The target was a phosphopantetheine-binding protein from Mycobacteriaceae: MTAADGQPTSMNTVVDDIIGMIQAETECATALTADSGLQDAGMDSARVLSLVFRIEARYDIELDAEDSDDLRTVGDLARLVQRRIQERS

The starting binder was an antibody Fv, numbered sequentially along each chain: VH: QVQLVQSGAEVKKPGASVKVSCKASGYISTLLIIHWVRQAPGQGLEWVGWIFPNFGLAFYAQKFRGRVTMTRDTSISTAYMELSRLRSDDTAVYYCARQGYPRGRPDSWLDPWGRGTLVTVSS VL: QAVLTQPPSVSGAPGQRVTISCTGSSSNIGAGYAVHWYQQLPGTAPKLLIYENNQRPSGVPDRFSGSKSGTSASLAITGLQAEDEADYYCQSNADSGADVVFGGGTQLTVL

Computed backbone of the complex, before any changes:
Amino acid sequence: MTAADGQPTSMNTVVDDIIGMIQAETECATALTADSGLQDAGMDSARVLSLVFRIEARYDIELDAEDSDDLRTVGDLARLVQRRIQERS
Amino acid sequence: QVQLVQSGAEVKKPGASVKVSCKASGYISTLLIIHWVRQAPGQGLEWVGWIFPNFGLAFYAQKFRGRVTMTRDTSISTAYMELSRLRSDDTAVYYCARQGYPRGRPDSWLDPWGRGTLVTVSS
Amino acid sequence: QAVLTQPPSVSGAPGQRVTISCTGSSSNIGAGYAVHWYQQLPGTAPKLLIYENNQRPSGVPDRFSGSKSGTSASLAITGLQAEDEADYYCQSNADSGADVVFGGGTQLTVL
Repeated sequence: MTAADGQPTSMNTVVDDIIGMIQAETECATALTADSGLQDAGMDSARVLSLVFRIEARYDIELDAEDSDDLRTVGDLARLVQRRIQERS
Repeated sequence: QVQLVQSGAEVKKPGASVKVSCKASGYISTLLIIHWVRQAPGQGLEWVGWIFPNFGLAFYAQKFRGRVTMTRDTSISTAYMELSRLRSDDTAVYYCARQGYPRGRPDSWLDPWGRGTLVTVSS
Repeated sequence: QAVLTQPPSVSGAPGQRVTISCTGSSSNIGAGYAVHWYQQLPGTAPKLLIYENNQRPSGVPDRFSGSKSGTSASLAITGLQAEDEADYYCQSNADSGADVVFGGGTQLTVL
């Protein structure tokens, strides 16, 4: 069971999920936070593409972004993900 | 719908560089990934690489690594492909194309395509 | 040099059925990546014809169909028409999924 009982998915939960996916893929030992840069976390282009697909599968969403969105950090990505989760319901 | 508008034809000498632009316009409903695909006269399609503009990240086909750089200017919704140390066999039409966005899968199809930019390399 | 192998040319009479094969390997189609098809009319950019093995974009007639099995895919065109005369390319992904691979292209002639 992956969803809370009607509880909105929190920003902290999304951040933790993304960090877990990054750490599983990169074996990064550095403590990651919402402010961590994706490139600094060892996320090259192929890994970022894979991460996006994993996120979409985990939350059953399509990630959309505005042209002006700069997705540099874990937090940047988490905000987009949370927005798309909320628009799903 | 998304439209991709490419820069005009270029004529270059061997050893020079060329920078082709691809401006995305219209409604964008998914993350924008721009691929570059070239086609030499009378030949098939050859993938060059892609850029993920919102992340500022690019991935290049092995053949082009070291000669190609893909960049973007998100403020004008434009992606760029620069190819250096040009030689005559780089003469081709260079297309940009948007990646279709399959949910939870690494698969990608290309739609729409730009009209192409002819780059001619001649001495 | 193309990663995916297509016949260089196929031909058919109006009203008939033709198929175009696309053969890959365990690192691309055989790894489970979908196959997509493009039609390229002379002097124009490629246009998406079939995506995700067998899906047709809006505006593509149902006489175009695709299939995938093992390491290969096939495009079928029934009720062949003169306007179908074009080059056709298959495309998939490879390795991690970040690499794009194309077939060498097939020139379809309608006799």

The site paired a hydrophobic helical face (target Val48, Leu49, Val52 and Phe53) with an acidic loop running from Asp60 to Leu71. CDR-H2 lay against the helix and the loop's end, heavy Leu31 met target Leu63, and CDR-H3 reached target Glu56 and Asp60. Binder residues are called heavy or light throughout. All structures and binding outcomes were computed predictions, not measurements.

## Step 1: heavy 52, 58, 101

Heavy Phe52 to Leu, Ala58 to Val and Tyr101 to Phe changed residues contacting target Val52, Ser45 and Glu56, respectively. Predicted binding regressed from the parent, the best design so far. Heavy Leu52 shifted to target Val48, and the hydrogen bonds to target Ser45 and Glu56 disappeared, the latter presumably with the tyrosine hydroxyl.

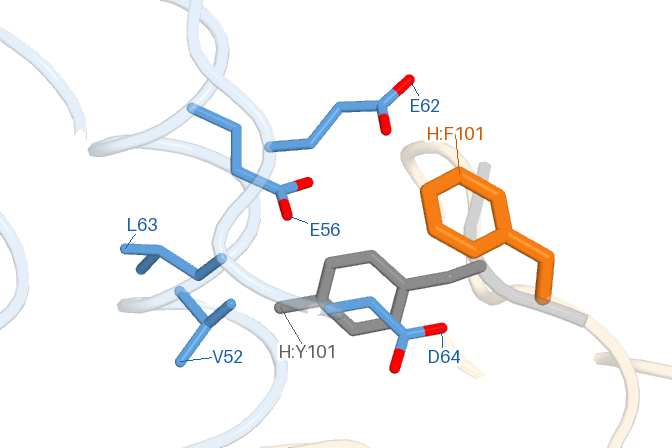
Heavy Tyr101 to Phe near target Glu56 and Asp64, with the old side chain gray, the new orange and target residues blue. These views use one predicted model apiece and draw its polar contacts as dashes; only those that persist from model to model count as bonds in the text.

## Step 2: heavy 54, 101

Heavy Asn54 to Glu replaced an amide bonded to the backbone of target Glu66 and Asp69, and heavy Tyr101 to Arg replaced target Glu56's partner. The modelled binder was weaker than the parent. Heavy Arg101 formed salt bridges with target Glu56 and Glu62, but the pose shifted, perhaps because glutamate could not donate asparagine's hydrogen bonds.

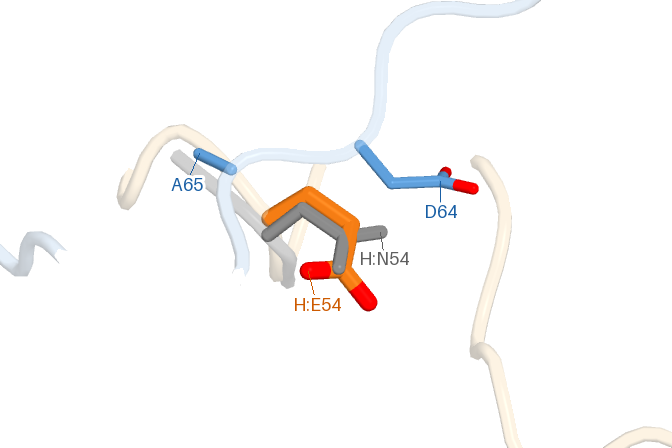
Heavy Asn54 to Glu near target Asp64 and Ala65, the parent overlaid on the new pose.

## Step 3: heavy 58, 104

Heavy Ala58 to Tyr came with heavy Gly104 to Ile. The alanine's backbone had bonded to target Ser45, and the glycine had grazed target Phe53, Glu56 and Ala57. Binding was predicted to be far worse. No reliable pose emerged, so crowding by the larger side chains was only a guess.

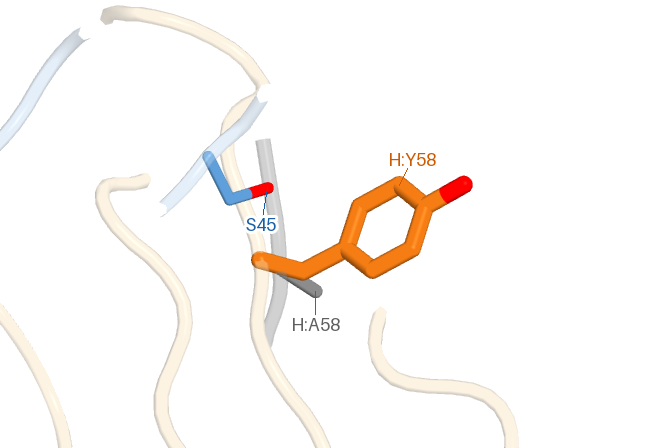
Heavy Ala58 to Tyr beside target Ser45, overlaid on the parent's pose.

## Step 4: heavy 54, 101, 104

Heavy Asn54 to Glu and Tyr101 to Arg again replaced partners of the target's loop and Glu56, now alongside heavy Gly104 to Leu near target Phe53. In the prediction, this badly underperformed the parent and could not be placed with confidence. The contrast with step 2 suggested that heavy 104 tolerated bulk poorly.

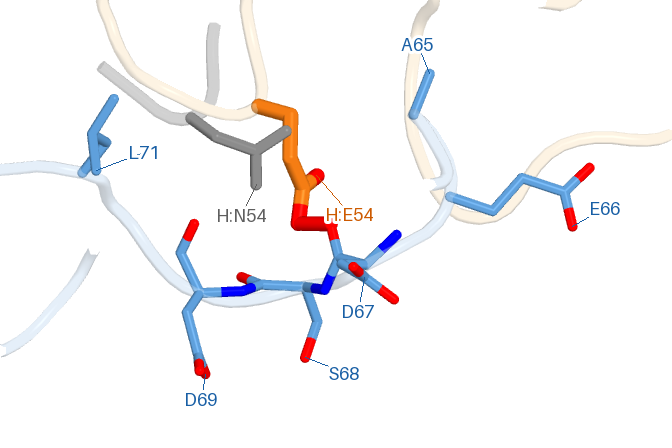
Heavy Asn54 to Glu with target Glu66, Asp69 and Leu71.

## Step 5: heavy 54, 57

Heavy Asn54 to Phe removed the loop-binding amide, and heavy Leu57 to Gln changed a residue resting on target Gln39, Ser45 and Val48. Expected binding was much poorer. There was no trustworthy pose, though either reversal of polarity could have hurt.

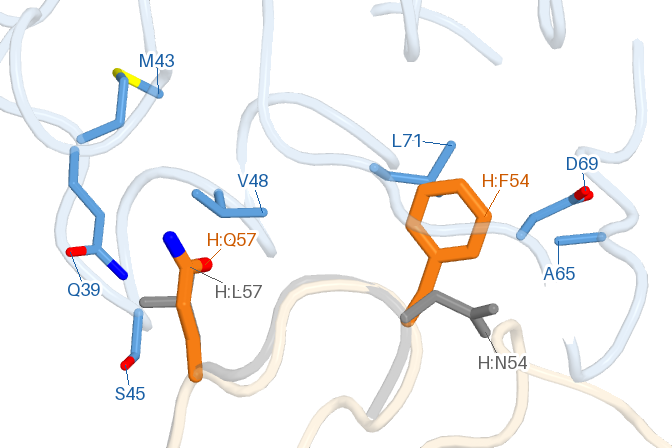
Heavy Asn54 to Phe and Leu57 to Gln near target Val48 and Leu71, overlaid on the parent's pose.

## Step 6: heavy 53, light 29

Heavy Pro53 to Val and light Ile29 to Val altered residues with no persistent target contact. Predicted binding improved, and this became the parent. Neither valine engaged the target, but heavy Ser29 gained a hydrogen bond to target Asp64 and heavy Phe52 reached target Leu49. The effect was probably indirect, perhaps through loop shape.

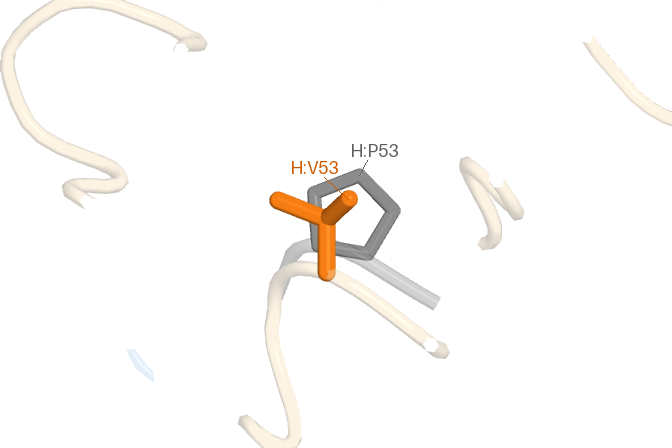
Heavy Pro53 to Val, with no target residue near enough to draw.

## Step 7: heavy 52, light 98

Heavy Phe52 to Met replaced a ring against target Val48, Leu49 and Val52, while light Ala98 to Leu enlarged a residue just brushing target Ala46. Modelled binding was comparable, so the parent stayed. The methionine lost target Val52 and the leucine settled on target Ala46, changes that may have cancelled.

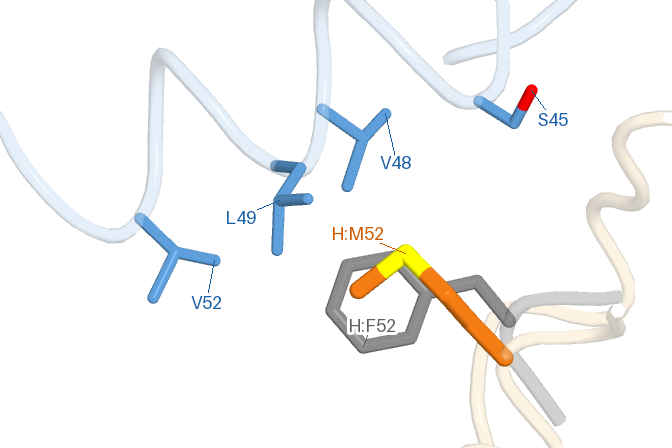
Heavy Phe52 to Met beside target Val48, Leu49 and Val52.

## Step 8: heavy 29, 30, 101

Heavy Ser29 to Glu, Thr30 to Ile and Tyr101 to Pro removed hydroxyls bonded, respectively, to the target's Asp64, its Leu63 and Ala65 backbone, and its Glu56. The variant was expected to bind far worse. Heavy Ile30 still packed against the loop, but all those hydrogen bonds were gone, which likely explained the fall.

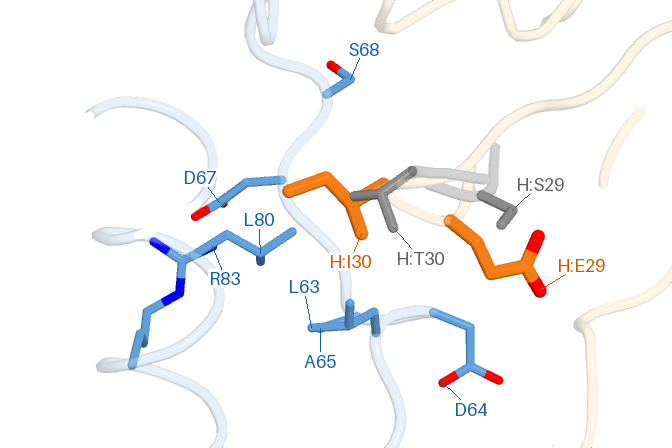
Heavy Thr30 to Ile and Ser29 to Glu near target Leu63, Asp64 and Ala65.

## Step 9: heavy 107, light 93, 97

Heavy Asp107 to Asn, light Asn93 to Pro and light Gly97 to Phe changed residues with no lasting hold on the target. The variant was predicted to outbind the parent and replaced it. Light Phe97 now lay on target Leu49 and Ser50. Covering more of the helix may have helped, as may shedding a negative charge against an acidic target, but neither was tested alone.

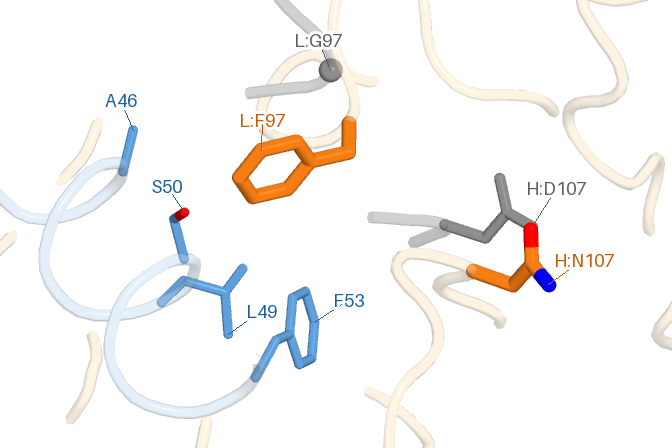
Light Gly97 to Phe and heavy Asp107 to Asn with target Leu49, Ser50 and Phe53.

## Step 10: heavy 54, light 97

Heavy Asn54 to Glu changed the partner of target Asp69 and Leu71, and light Phe97 to Pro took the ring off target Leu49 and Ser50. Computed binding fell steeply. The Fv adopted another pose in which both new residues hardly met the target, plausibly because two separate anchors went together.

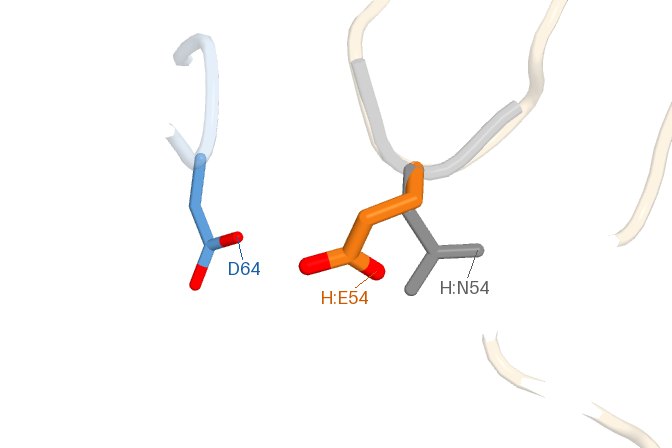
Heavy Asn54 to Glu near target Asp64, the parent overlaid on the new pose.

## Step 11: heavy 28, 101, 105

The mutations were heavy Ile28 to Leu, Tyr101 to Phe and Arg105 to Trp. The tyrosine had bonded to target Glu56, while the isoleucine skimmed the acidic loop and the arginine skimmed target Phe53. The prediction was a regression. In a different pose, heavy Trp105 lay on target Ala46, Arg47 and Ser50, which apparently did not make up for losses such as the tyrosine's bond.

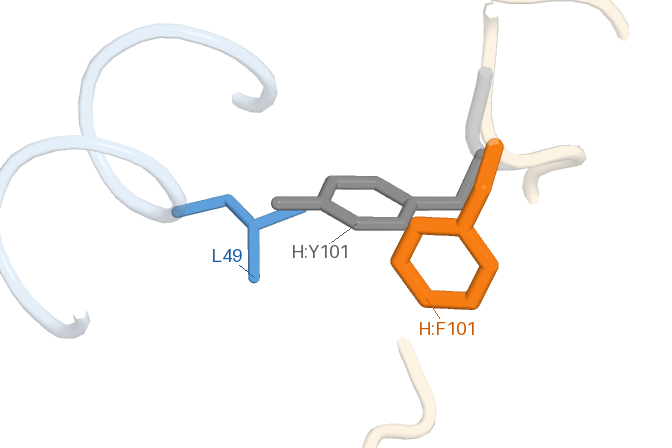
Heavy Tyr101 to Phe near target Leu49, the parent overlaid on the new pose.

## Step 12: heavy 57, light 29, 97

Heavy Leu57 to Ala and light Phe97 to Val shortened side chains over target Val48 and Leu49, respectively, while light Val29 to Ile reverted a noncontacting position. The modelled binder was weaker. Heavy Ala57 touched only target Asp44 and Ser45, and light Val97 lost contact, suggesting that both positions needed more reach.

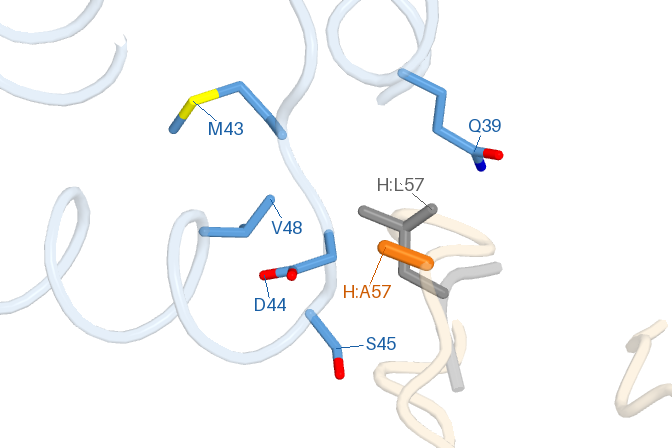
Heavy Leu57 to Ala near target Gln39, Ser45 and Val48.

## Step 13: heavy 33, 57, light 97

Heavy Ile33 to Leu changed a residue grazing target Leu49, and heavy Leu57 to Asp and light Phe97 to Asn replaced the groups covering target Val48 and Leu49. Binding was predicted to be far worse. No dependable pose remained, but polar groups probably suited this greasy surface poorly.

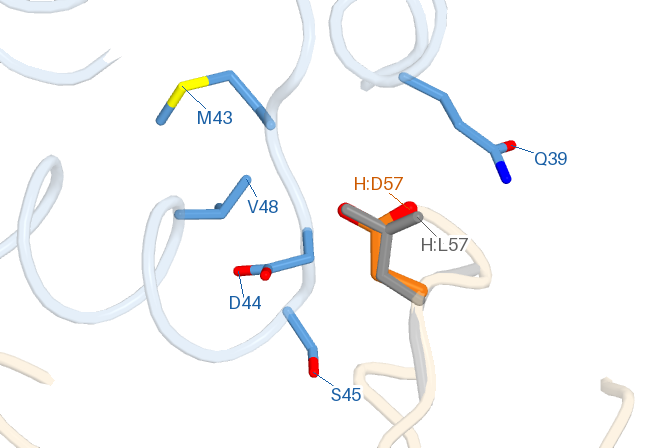
Heavy Leu57 to Asp near target Asp44 and Val48, overlaid on the parent's pose.

## Step 14: heavy 99, 102

Heavy Gln99 to Arg changed a residue brushing target Leu49, and heavy Pro102 to Arg one without stable contact. This outbound the parent in the prediction and was carried forward. Heavy Arg99 packed against target Leu49, and heavy Asn54 gained a bond to target Asp67's backbone. Neither new arginine formed a salt bridge, so any benefit from their charge was presumably longer-range attraction.

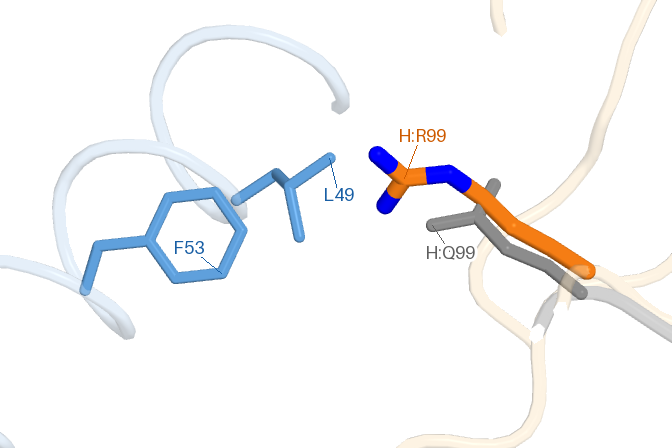
Heavy Gln99 to Arg beside target Leu49 and Phe53.

## Step 15: heavy 52, 54, 101

Heavy Phe52 to Leu, Asn54 to Asp and Tyr101 to Arg changed partners of the target's hydrophobic face, loop backbone and Glu56, respectively. Expected binding was worse. Heavy Arg101 formed a salt bridge with target Glu56, but heavy Leu52 kept only target Val48. Heavy Asp54 retained the main-chain bond to target Leu71 while losing those to target Asp67 and Asp69, probably for want of a side-chain donor.

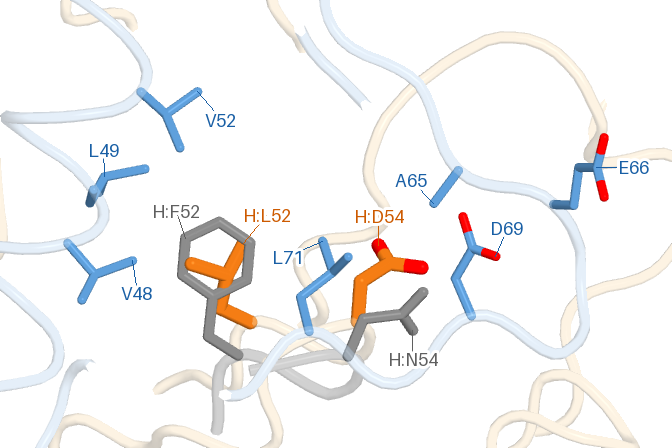
Heavy Asn54 to Asp and Phe52 to Leu near target Val48, Asp69 and Leu71.

## The final design

The best design came from step 14 and was predicted to bind far better than the start: VH: QVQLVQSGAEVKKPGASVKVSCKASGYISTLLIIHWVRQAPGQGLEWVGWIFVNFGLAFYAQKFRGRVTMTRDTSISTAYMELSRLRSDDTAVYYCARRGYRRGRPNSWLDPWGRGTLVTVSS VL: QAVLTQPPSVSGAPGQRVTISCTGSSSNVGAGYAVHWYQQLPGTAPKLLIYENNQRPSGVPDRFSGSKSGTSASLAITGLQAEDEADYYCQSPADSFADVVFGGGTQLTVL

It carried heavy Pro53 to Val, Gln99 to Arg, Pro102 to Arg and Asp107 to Asn, with light Ile29 to Val, Asn93 to Pro and Gly97 to Phe.

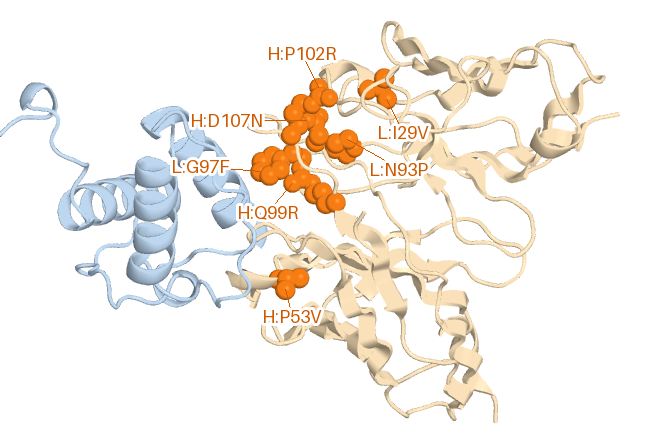
The final complex, target pale blue and binder pale orange, with side chains that differ from the start as orange spheres.

## What this target wants

The predictions favored large hydrophobic side chains over the target's helical face: heavy Leu31, Trp50, Phe52, Phe55 and Leu57, extended by light Phe97. Along the acidic stretch they favored hydrogen-bond donors, with heavy Thr30 and Asn54 on the target's backbone, heavy Ser29 on target Asp64 and heavy Tyr101 on target Glu56. They also leaned toward a more positive CDR-H3, where heavy Arg103 paired with target Asp60.

Because mutations came in groups, preferences at single positions remained inferences. On that footing, the predictions argued against acids at heavy 54, removing the hydroxyls at heavy 29, 30 and 101, adding bulk at heavy 58 or 104, and putting small or polar residues at heavy 57 and light 97.